Nanobody variants against an HTH cro/C1-type domain-containing protein

Target, an HTH cro/C1-type domain-containing protein: MQSPLRILRKSQGMTLSCVAKGVDIDPGNLSRIERGQQIASLDIAERLVRFFSGKINELEILYPHRYSNCTGASTDIKPQE

Starting nanobody: EVQLLESGGGEVQPGGSLRLSCAASGFTISDDFMSWYRQAPGKQREWVSVITADGIIVYAESVKGRFTISRDNAKNTLYLQMSSLRAEDTAVYYCTSLLSPGRSKWSTNTYWGQGTLVTVKP

In silico complex, binder last:
């Protein structure tokens, strides 16, 4: 499953470890949240929104299944295309 | 209009230092998610470092401890202080903005400058 969070992270060429460190959570936890296998807590969702400077919102993080097919796009061009 | 202009590249010896600058116009860098990327000859462009609007800083593992990202809000300029440079750091360095005006989060239209070349002689 390609959640909005996973698409955004990959579009920027960032690793799970990079983002997880930036928001102070376990990379495994972030992986499950990105894949829709775990629902982020409200605190974690807020930290992710702040990390990405509001470019993603809490609903996209908390309810990724609503958005996984709606983006349709392969995403932004990553600098490491 | 949004513009990013990189400067500060040059030739250095291994172990040397350089400071790269990225002068931004058309938007305020303190409100943005700003990154440095680099592209070595024959390689794909790779992410180097980020500073977020809230001041969170993260580095790629390959440069951690050697590079320092910073910004000067009065000059609207992003910096990358590079030290302990190695041959593998040879690349064209680019600054970018995720949140610059008119950019969709799904967009491939990241604003890029021309880049500034850093050459570390073997």
């Amino acid at each position: 499953m390609q959640s909005p969070l996973r698409i955004l992270r990959k579009s920027q060429g960032m690793t799970l470890s990079c983002v997880a460190k930036g928001v102070d959570i376990d990379p495994g936890n972030l992986s499950r949240i990105e894949r829709g296998q775990q629902i982020a807590s409200l605190d974690i969702a807020e930290r992710l929104v702040r990390f990405f400077s509001g470019k993603i919102n809490e609903l996209e993080i908390l309810y990724p299944h609503r958005y996984s097919n709606c983006t349709g796009a392969s995403t932004d061009i990553k600098p490491q295309e | 209009e949004v513009q990013l202009l990189e400067s500060g590249g040059g030739e250095v010896q291994p172990g040397g230092s350089l400071r790269l600058s990225c002068a931004a116009s058309g938007f305020t860098i303190s409100d943005d998610f700003m990154s440095w990327y680099r592209q070595a000859p024959g390689k794909q462009r790779e992410w180097v470092s980020v500073i977020t609007a809230d001041g969170i800083i993260v580095y790629a593992e390959s440069v951690k401890g050697r590079f320092t990202i910073s910004r000067d809000n009065a000059k609207n300029t992003l910096y990358l202080q590079m030290s302990s440079l190695r041959a593998e750091d040879t690349a064209v360095y680019y600054c970018t903005s995720l949140l610059s005006p008119g950019r969709s989060k799904w967009s491939t239209n990241t604003y890029w400058g021309q880049g500034t070349l850093v050459t570390v002689k073997p």

The site combined a nonpolar patch (target Met14, Cys18, Phe51 and Phe52) with polar residues such as target Gln12, Arg50, Ser53, Lys55 and Glu60. The nanobody met it with its CDR loops and framework. Numbering is sequential along each chain and follows no antibody scheme. All structures and effects on binding described here came from a prediction model, not from experiments.

Round 1 changed binder Phe33 to Tyr in CDR1 and Val58 to Tyr in CDR2, and the calculation strongly disfavored the pair. Phe33 had rested against target Met14, Phe51 and Phe52, and Val58 against target Cys18 and Phe51. The variant could not be placed reliably, perhaps because this patch tolerated added hydroxyls or bulk poorly.

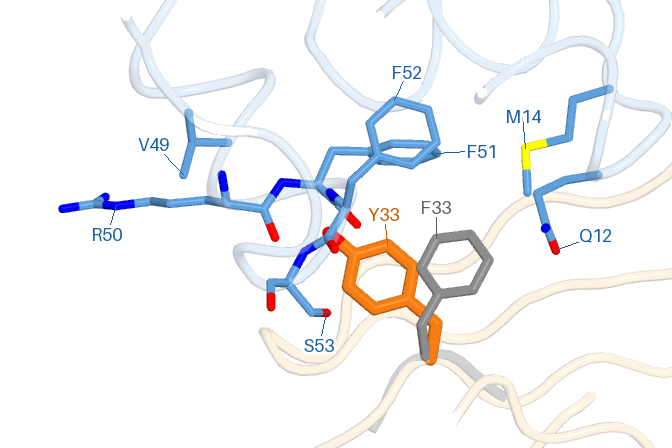
Binder Phe33 to Tyr, overlaid on the earlier pose near target Met14, Phe51 and Phe52, with the old side chain gray, the new orange and the target blue. Here and below, any dashes link polar atoms that lie close in one sampled model; the discussion ignores those that don't recur across predictions.

In round 2, binder Trp106 to Gln in CDR3 came out level with the start in silico and was not kept. The indole had lain against target Pro4, whereas glutamine found no lasting partner. The pose shifted and binder Leu99 left target Lys55, so neither lost contact seemed essential.

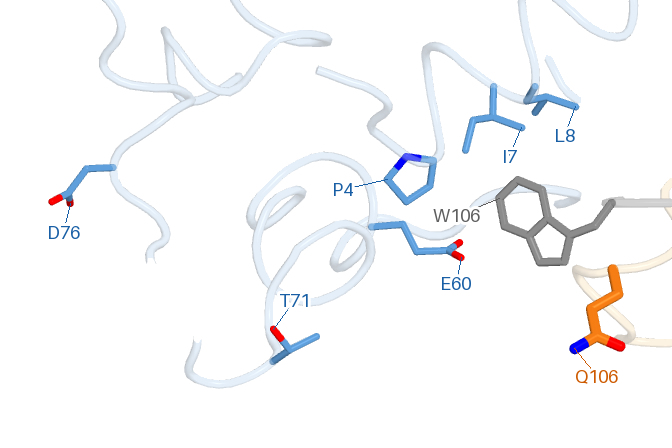
Binder Trp106 to Gln, with target Pro4, Ile7, Leu8 and Glu60.

Round 3 paired binder Phe33 to His with Thr52 to Leu in CDR2, and fell far below the start in silico. Both original residues had touched target Phe51, and no dependable pose remained. A more polar ring on the nonpolar patch or crowding by leucine could have been responsible.

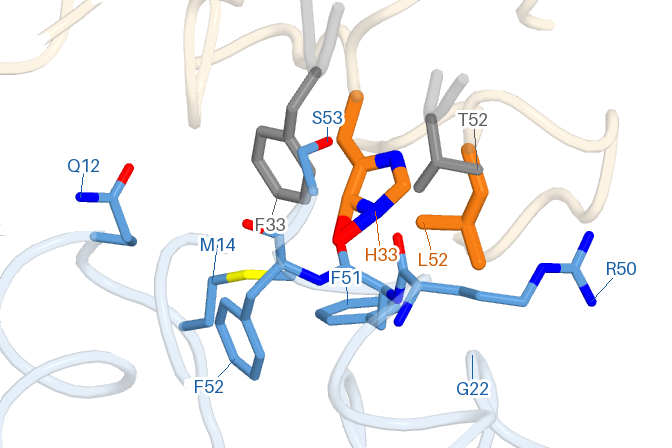
Binder Phe33 to His and Thr52 to Leu, with target Met14, Phe51 and Phe52.

Binder Asp54 to Tyr, in CDR2, was favored by the calculation in round 4 and became the running best. Aspartate had only grazed target Arg50, while tyrosine packed against it, plausibly because a broad ring offers arginine more surface. The pose moved, and binder Leu99 lost its packing against target Lys55.

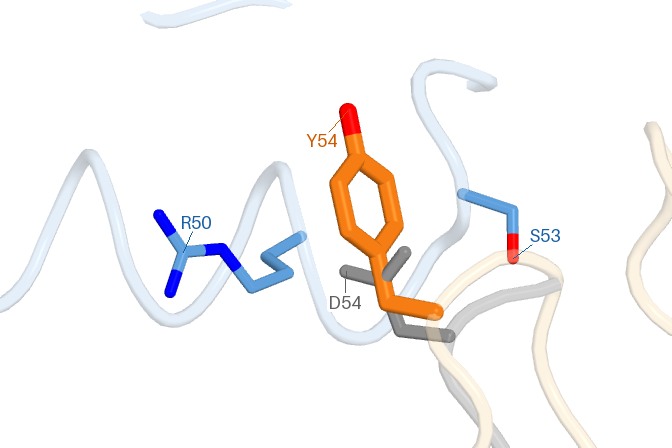
Binder Asp54 to Tyr, with target Arg50 and Ser53.

Round 5 introduced binder Val58 to Thr and, in CDR3, Leu98 to Ser, which together greatly underperformed the running best in silico. Valine had covered target Cys18 and Phe51, and leucine target Gln12 and Lys55. Both mutations traded hydrocarbon for a hydroxyl, which may explain why no trustworthy pose emerged.

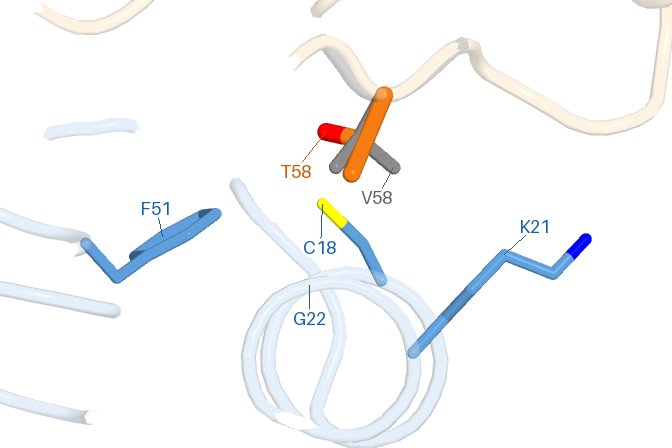
Binder Val58 to Thr, overlaid on the earlier pose near target Cys18, Lys21 and Phe51.

Round 6 repeated binder Trp106 to Gln, now alongside Tyr54, and the calculation showed no clear preference. Tryptophan had only brushed target Tyr67 and Cys70, and glutamine held no stable contact, so little appeared to be at stake. Tryptophan stayed.

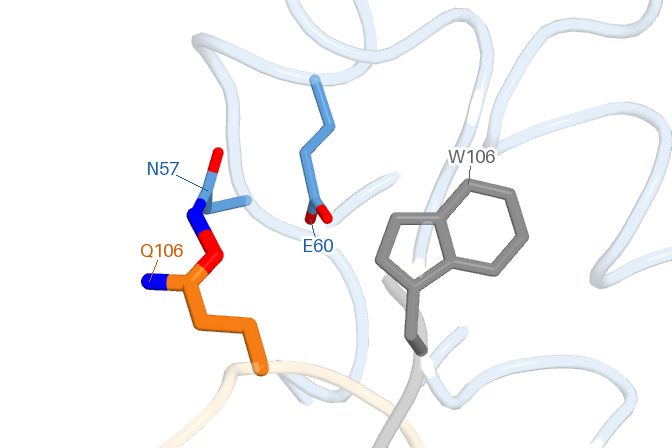
Binder Trp106 to Gln near target Asn57 and Glu60, with the old binder overlaid on the new pose.

In round 7, binder Asp32 to Glu in CDR1 outperformed the running best in silico and was carried forward. Either acid formed a salt bridge with target Lys55, so the contacts alone did not explain the gain. The longer glutamate may have reached the amine with better geometry.

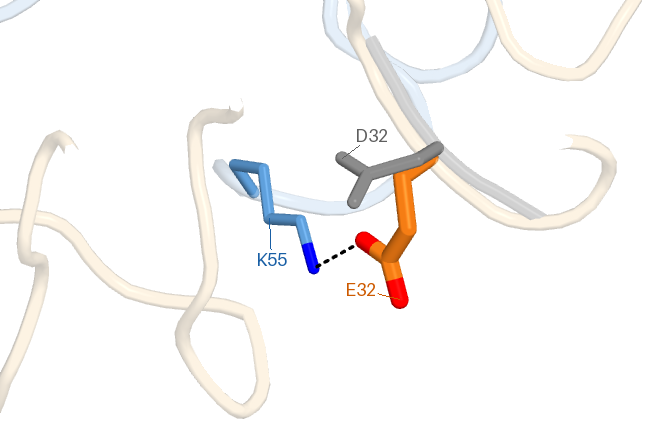
Binder Asp32 to Glu, with target Lys55.

Binder Asn109 to Val, in CDR3, left the prediction essentially unchanged in round 8 and was set aside. Asparagine had skimmed target Lys78 and valine had no regular partner, consistent with a peripheral position.

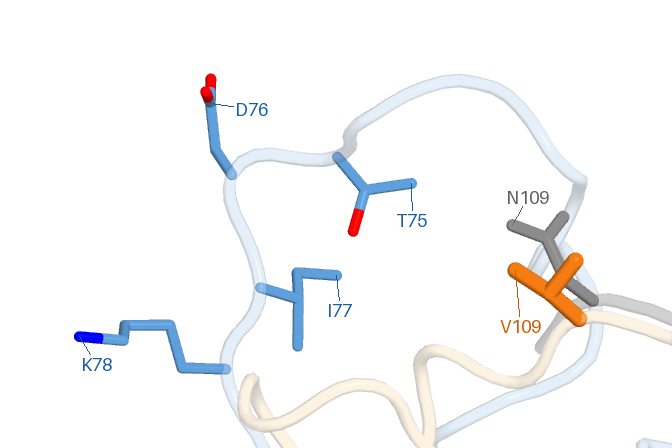
Binder Asn109 to Val, with target Thr75 through Lys78.

Round 9 changed binder Ser107 to His, also in CDR3, and roughly tied the running best in silico without replacing it. Neither side chain engaged the target consistently, which probably made the added ring immaterial.

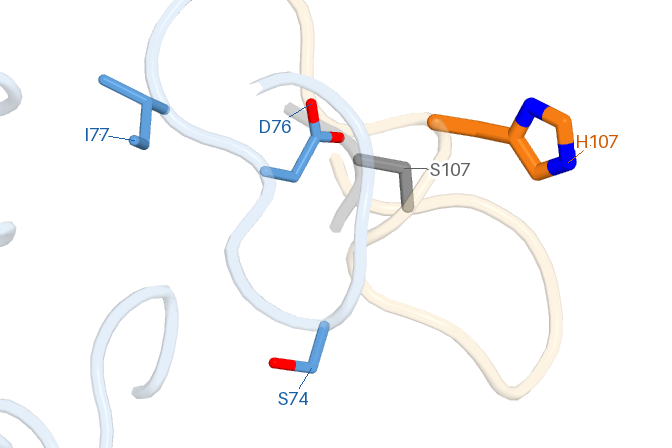
Binder Ser107 to His, with target Ser74, Asp76 and Ile77.

Round 10 combined binder Leu98 to Gly and Ser104 to Thr in CDR3, and was heavily disfavored by the calculation. Glycine scarcely reached target Gln12 and Lys55, while binder position 104 had no lasting contact in either form. In the shifted pose, binder Phe33, Trp47 and Ala53 lost packing against target Phe51, Met14 and Ser53, respectively, although binder Val58 and Trp106 gained contacts. Removing leucine seemed the likelier cause, but was not tested alone.

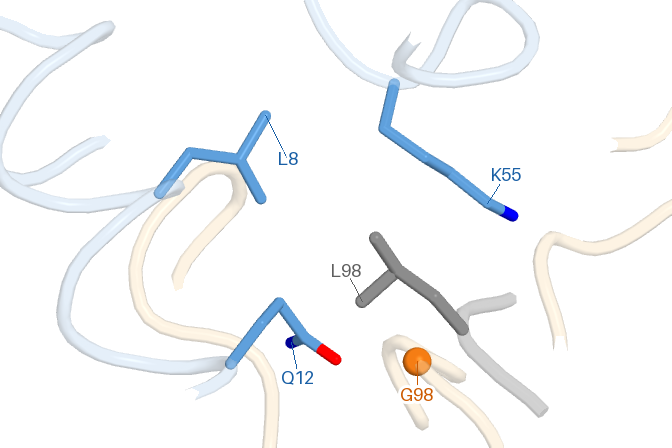
Binder Leu98 to Gly, with target Leu8, Gln12 and Lys55.

With binder Ala53 to Tyr in CDR2 and Leu99 to Tyr in CDR3, round 11 underperformed by a wide margin in silico. Binder Tyr53 kept the backbone hydrogen bond and packing with target Ser53, and position 99 still only grazed target Lys55, to which binder Ser100 gained a hydrogen bond. These contacts did not account for the drop, though the pose did move.

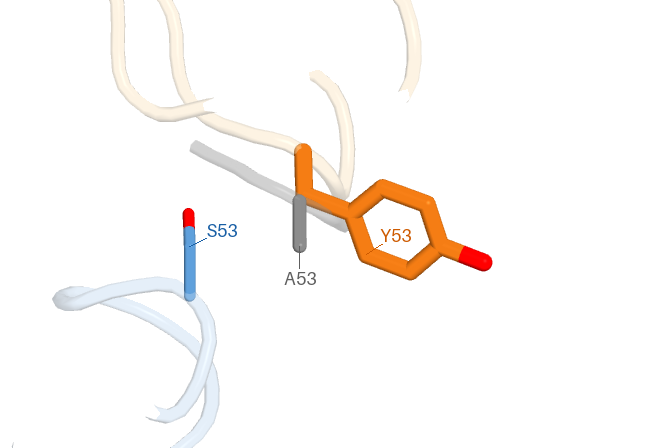
Binder Ala53 to Tyr, with target Ser53.

Round 12 tried binder Phe33 to Trp and Tyr54 to Gln, a combination the calculation sharply disfavored. Tryptophan stayed on target Met14, Phe51 and Phe52 but lost Gln12, and glutamine still lay against target Arg50. Binder Ala53 and Ile56 lost packing against target Ser53 and Gly22, respectively. The larger ring may have displaced CDR2, though losing the tyrosine could also have mattered.

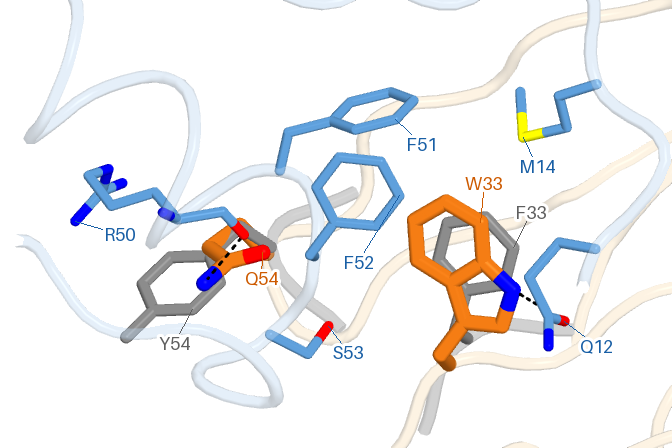
Binder Phe33 to Trp and Tyr54 to Gln, with target Gln12, Met14, Arg50, Phe51 and Phe52.

In round 13, binder Thr52 to His and, in CDR3, Lys105 to Leu severely underperformed in silico. Threonine had sat against target Phe51, while lysine, salt-bridged to target Glu60 at the start, had by now only a glancing contact there. No reliable pose resulted. As in round 3, a larger residue at binder position 52 may not have fitted, but neither round isolated it.

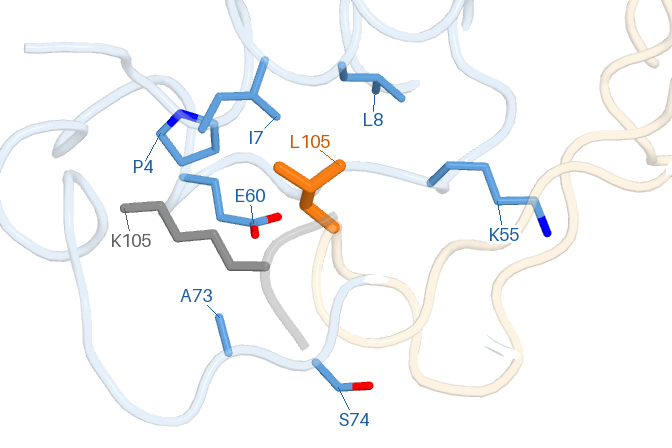
Binder Lys105 to Leu, overlaid on the earlier pose near target Leu8, Lys55 and Glu60.

Binder Leu98 to Val with Lys105 to Asn was disfavored by the calculation in round 14. A backbone hydrogen bond to target Lys55 stood in place of leucine's packing against target Gln12 and Lys55, and asparagine lost the faint contact with target Glu60. Binder Phe33 slid from target Phe51 toward Ser53 and Lys55, while binder Val50 picked up target Phe51. Valine was possibly too short to hold the earlier arrangement.

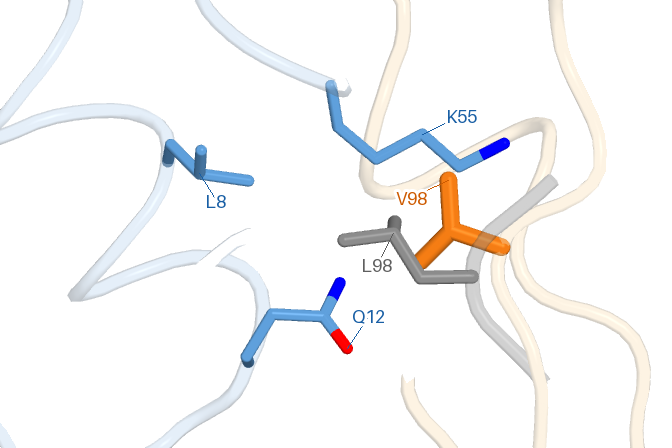
Binder Leu98 to Val, with target Leu8, Gln12 and Lys55.

Round 15 joined binder Pro101 to Asp with Trp106 to Gln in CDR3; the calculation favored the pair, and both were kept. Position 101 had no persistent contact before or after. Whereas tryptophan had merely brushed target Gly72, glutamine hydrogen-bonded to the backbone of target Gly54 and nestled against target Lys55, Ile56, Asn57 and Glu60. The shifted pose also brought binder Lys105 onto target Gly54 and binder Thr108 onto target Lys55. Since glutamine alone had been neutral in earlier designs, replacing the rigid proline may have let the loop settle differently, but the credit belonged to the pair.

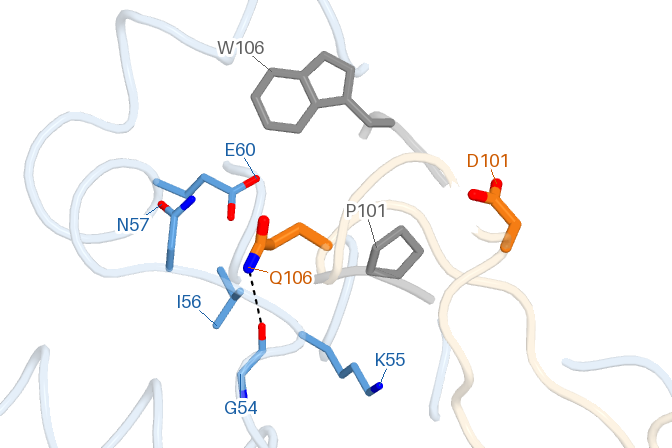
Binder Trp106 to Gln and Pro101 to Asp, with target Gly54 through Asn57 and Glu60, and the old binder overlaid on the new pose.

Round 16 changed binder Ile56 to Lys in CDR2, which greatly underperformed the running best in silico. Isoleucine had covered target Gly22 and Phe51, whereas lysine formed a salt bridge with target Asp24 in a different pose. The charge pair apparently could not make up for the nonpolar packing.

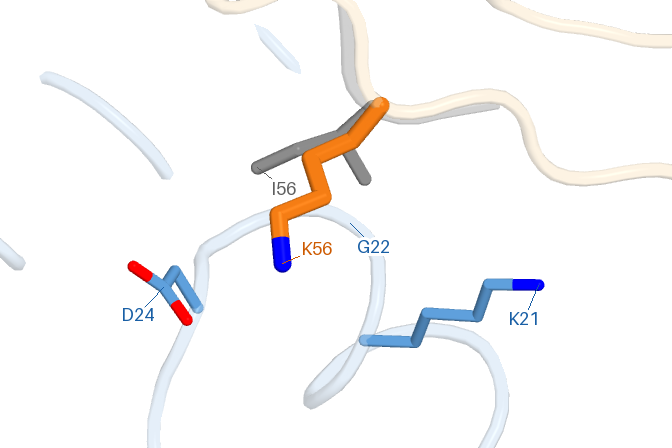
Binder Ile56 to Lys near target Lys21, Gly22 and Asp24, with the old binder overlaid on the new pose.

The best design overall came from round 15 and far outperformed the start in silico, with a confidently predicted interface. It carried Asp32 to Glu, Asp54 to Tyr, Pro101 to Asp and Trp106 to Gln.

Final nanobody: EVQLLESGGGEVQPGGSLRLSCAASGFTISDEFMSWYRQAPGKQREWVSVITAYGIIVYAESVKGRFTISRDNAKNTLYLQMSSLRAEDTAVYYCTSLLSDGRSKQSTNTYWGQGTLVTVKP

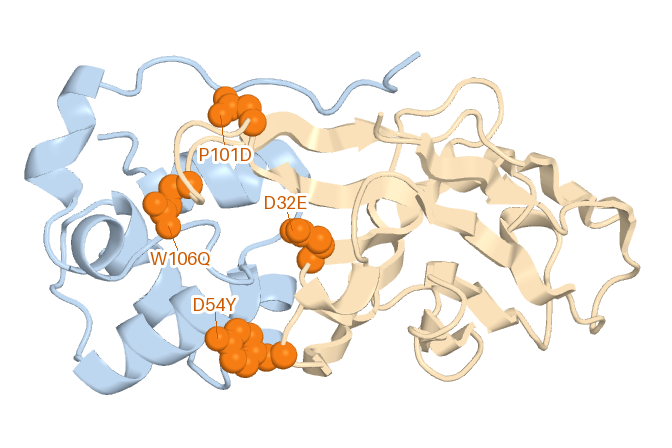
The final complex, with the target pale blue, the binder pale orange and side chains that differ from the start as orange spheres.

For this target, the predictions favored a compact, largely nonpolar binder core of Phe33, Thr52, Ile56 and Val58 around target Phe51, with binder Leu98 spanning target Gln12 and Lys55. Framework Tyr37 and Trp47 supported the interface but were never varied. Around that core, the calculation preferred a long acid at binder position 32 for target Lys55, an aromatic ring at binder position 54 for target Arg50, and binder Asp101 together with Gln106, whose amide could suit the backbone of target Gly54. Mutations at binder positions 107 and 109 mattered little.

The predictions argued against lysine at binder position 56, even with a new salt bridge. On the evidence of paired mutations only, they also disfavored larger or more polar residues at binder positions 33 and 58, larger ones at 52, shorter ones at 98, and tyrosines at both 53 and 99.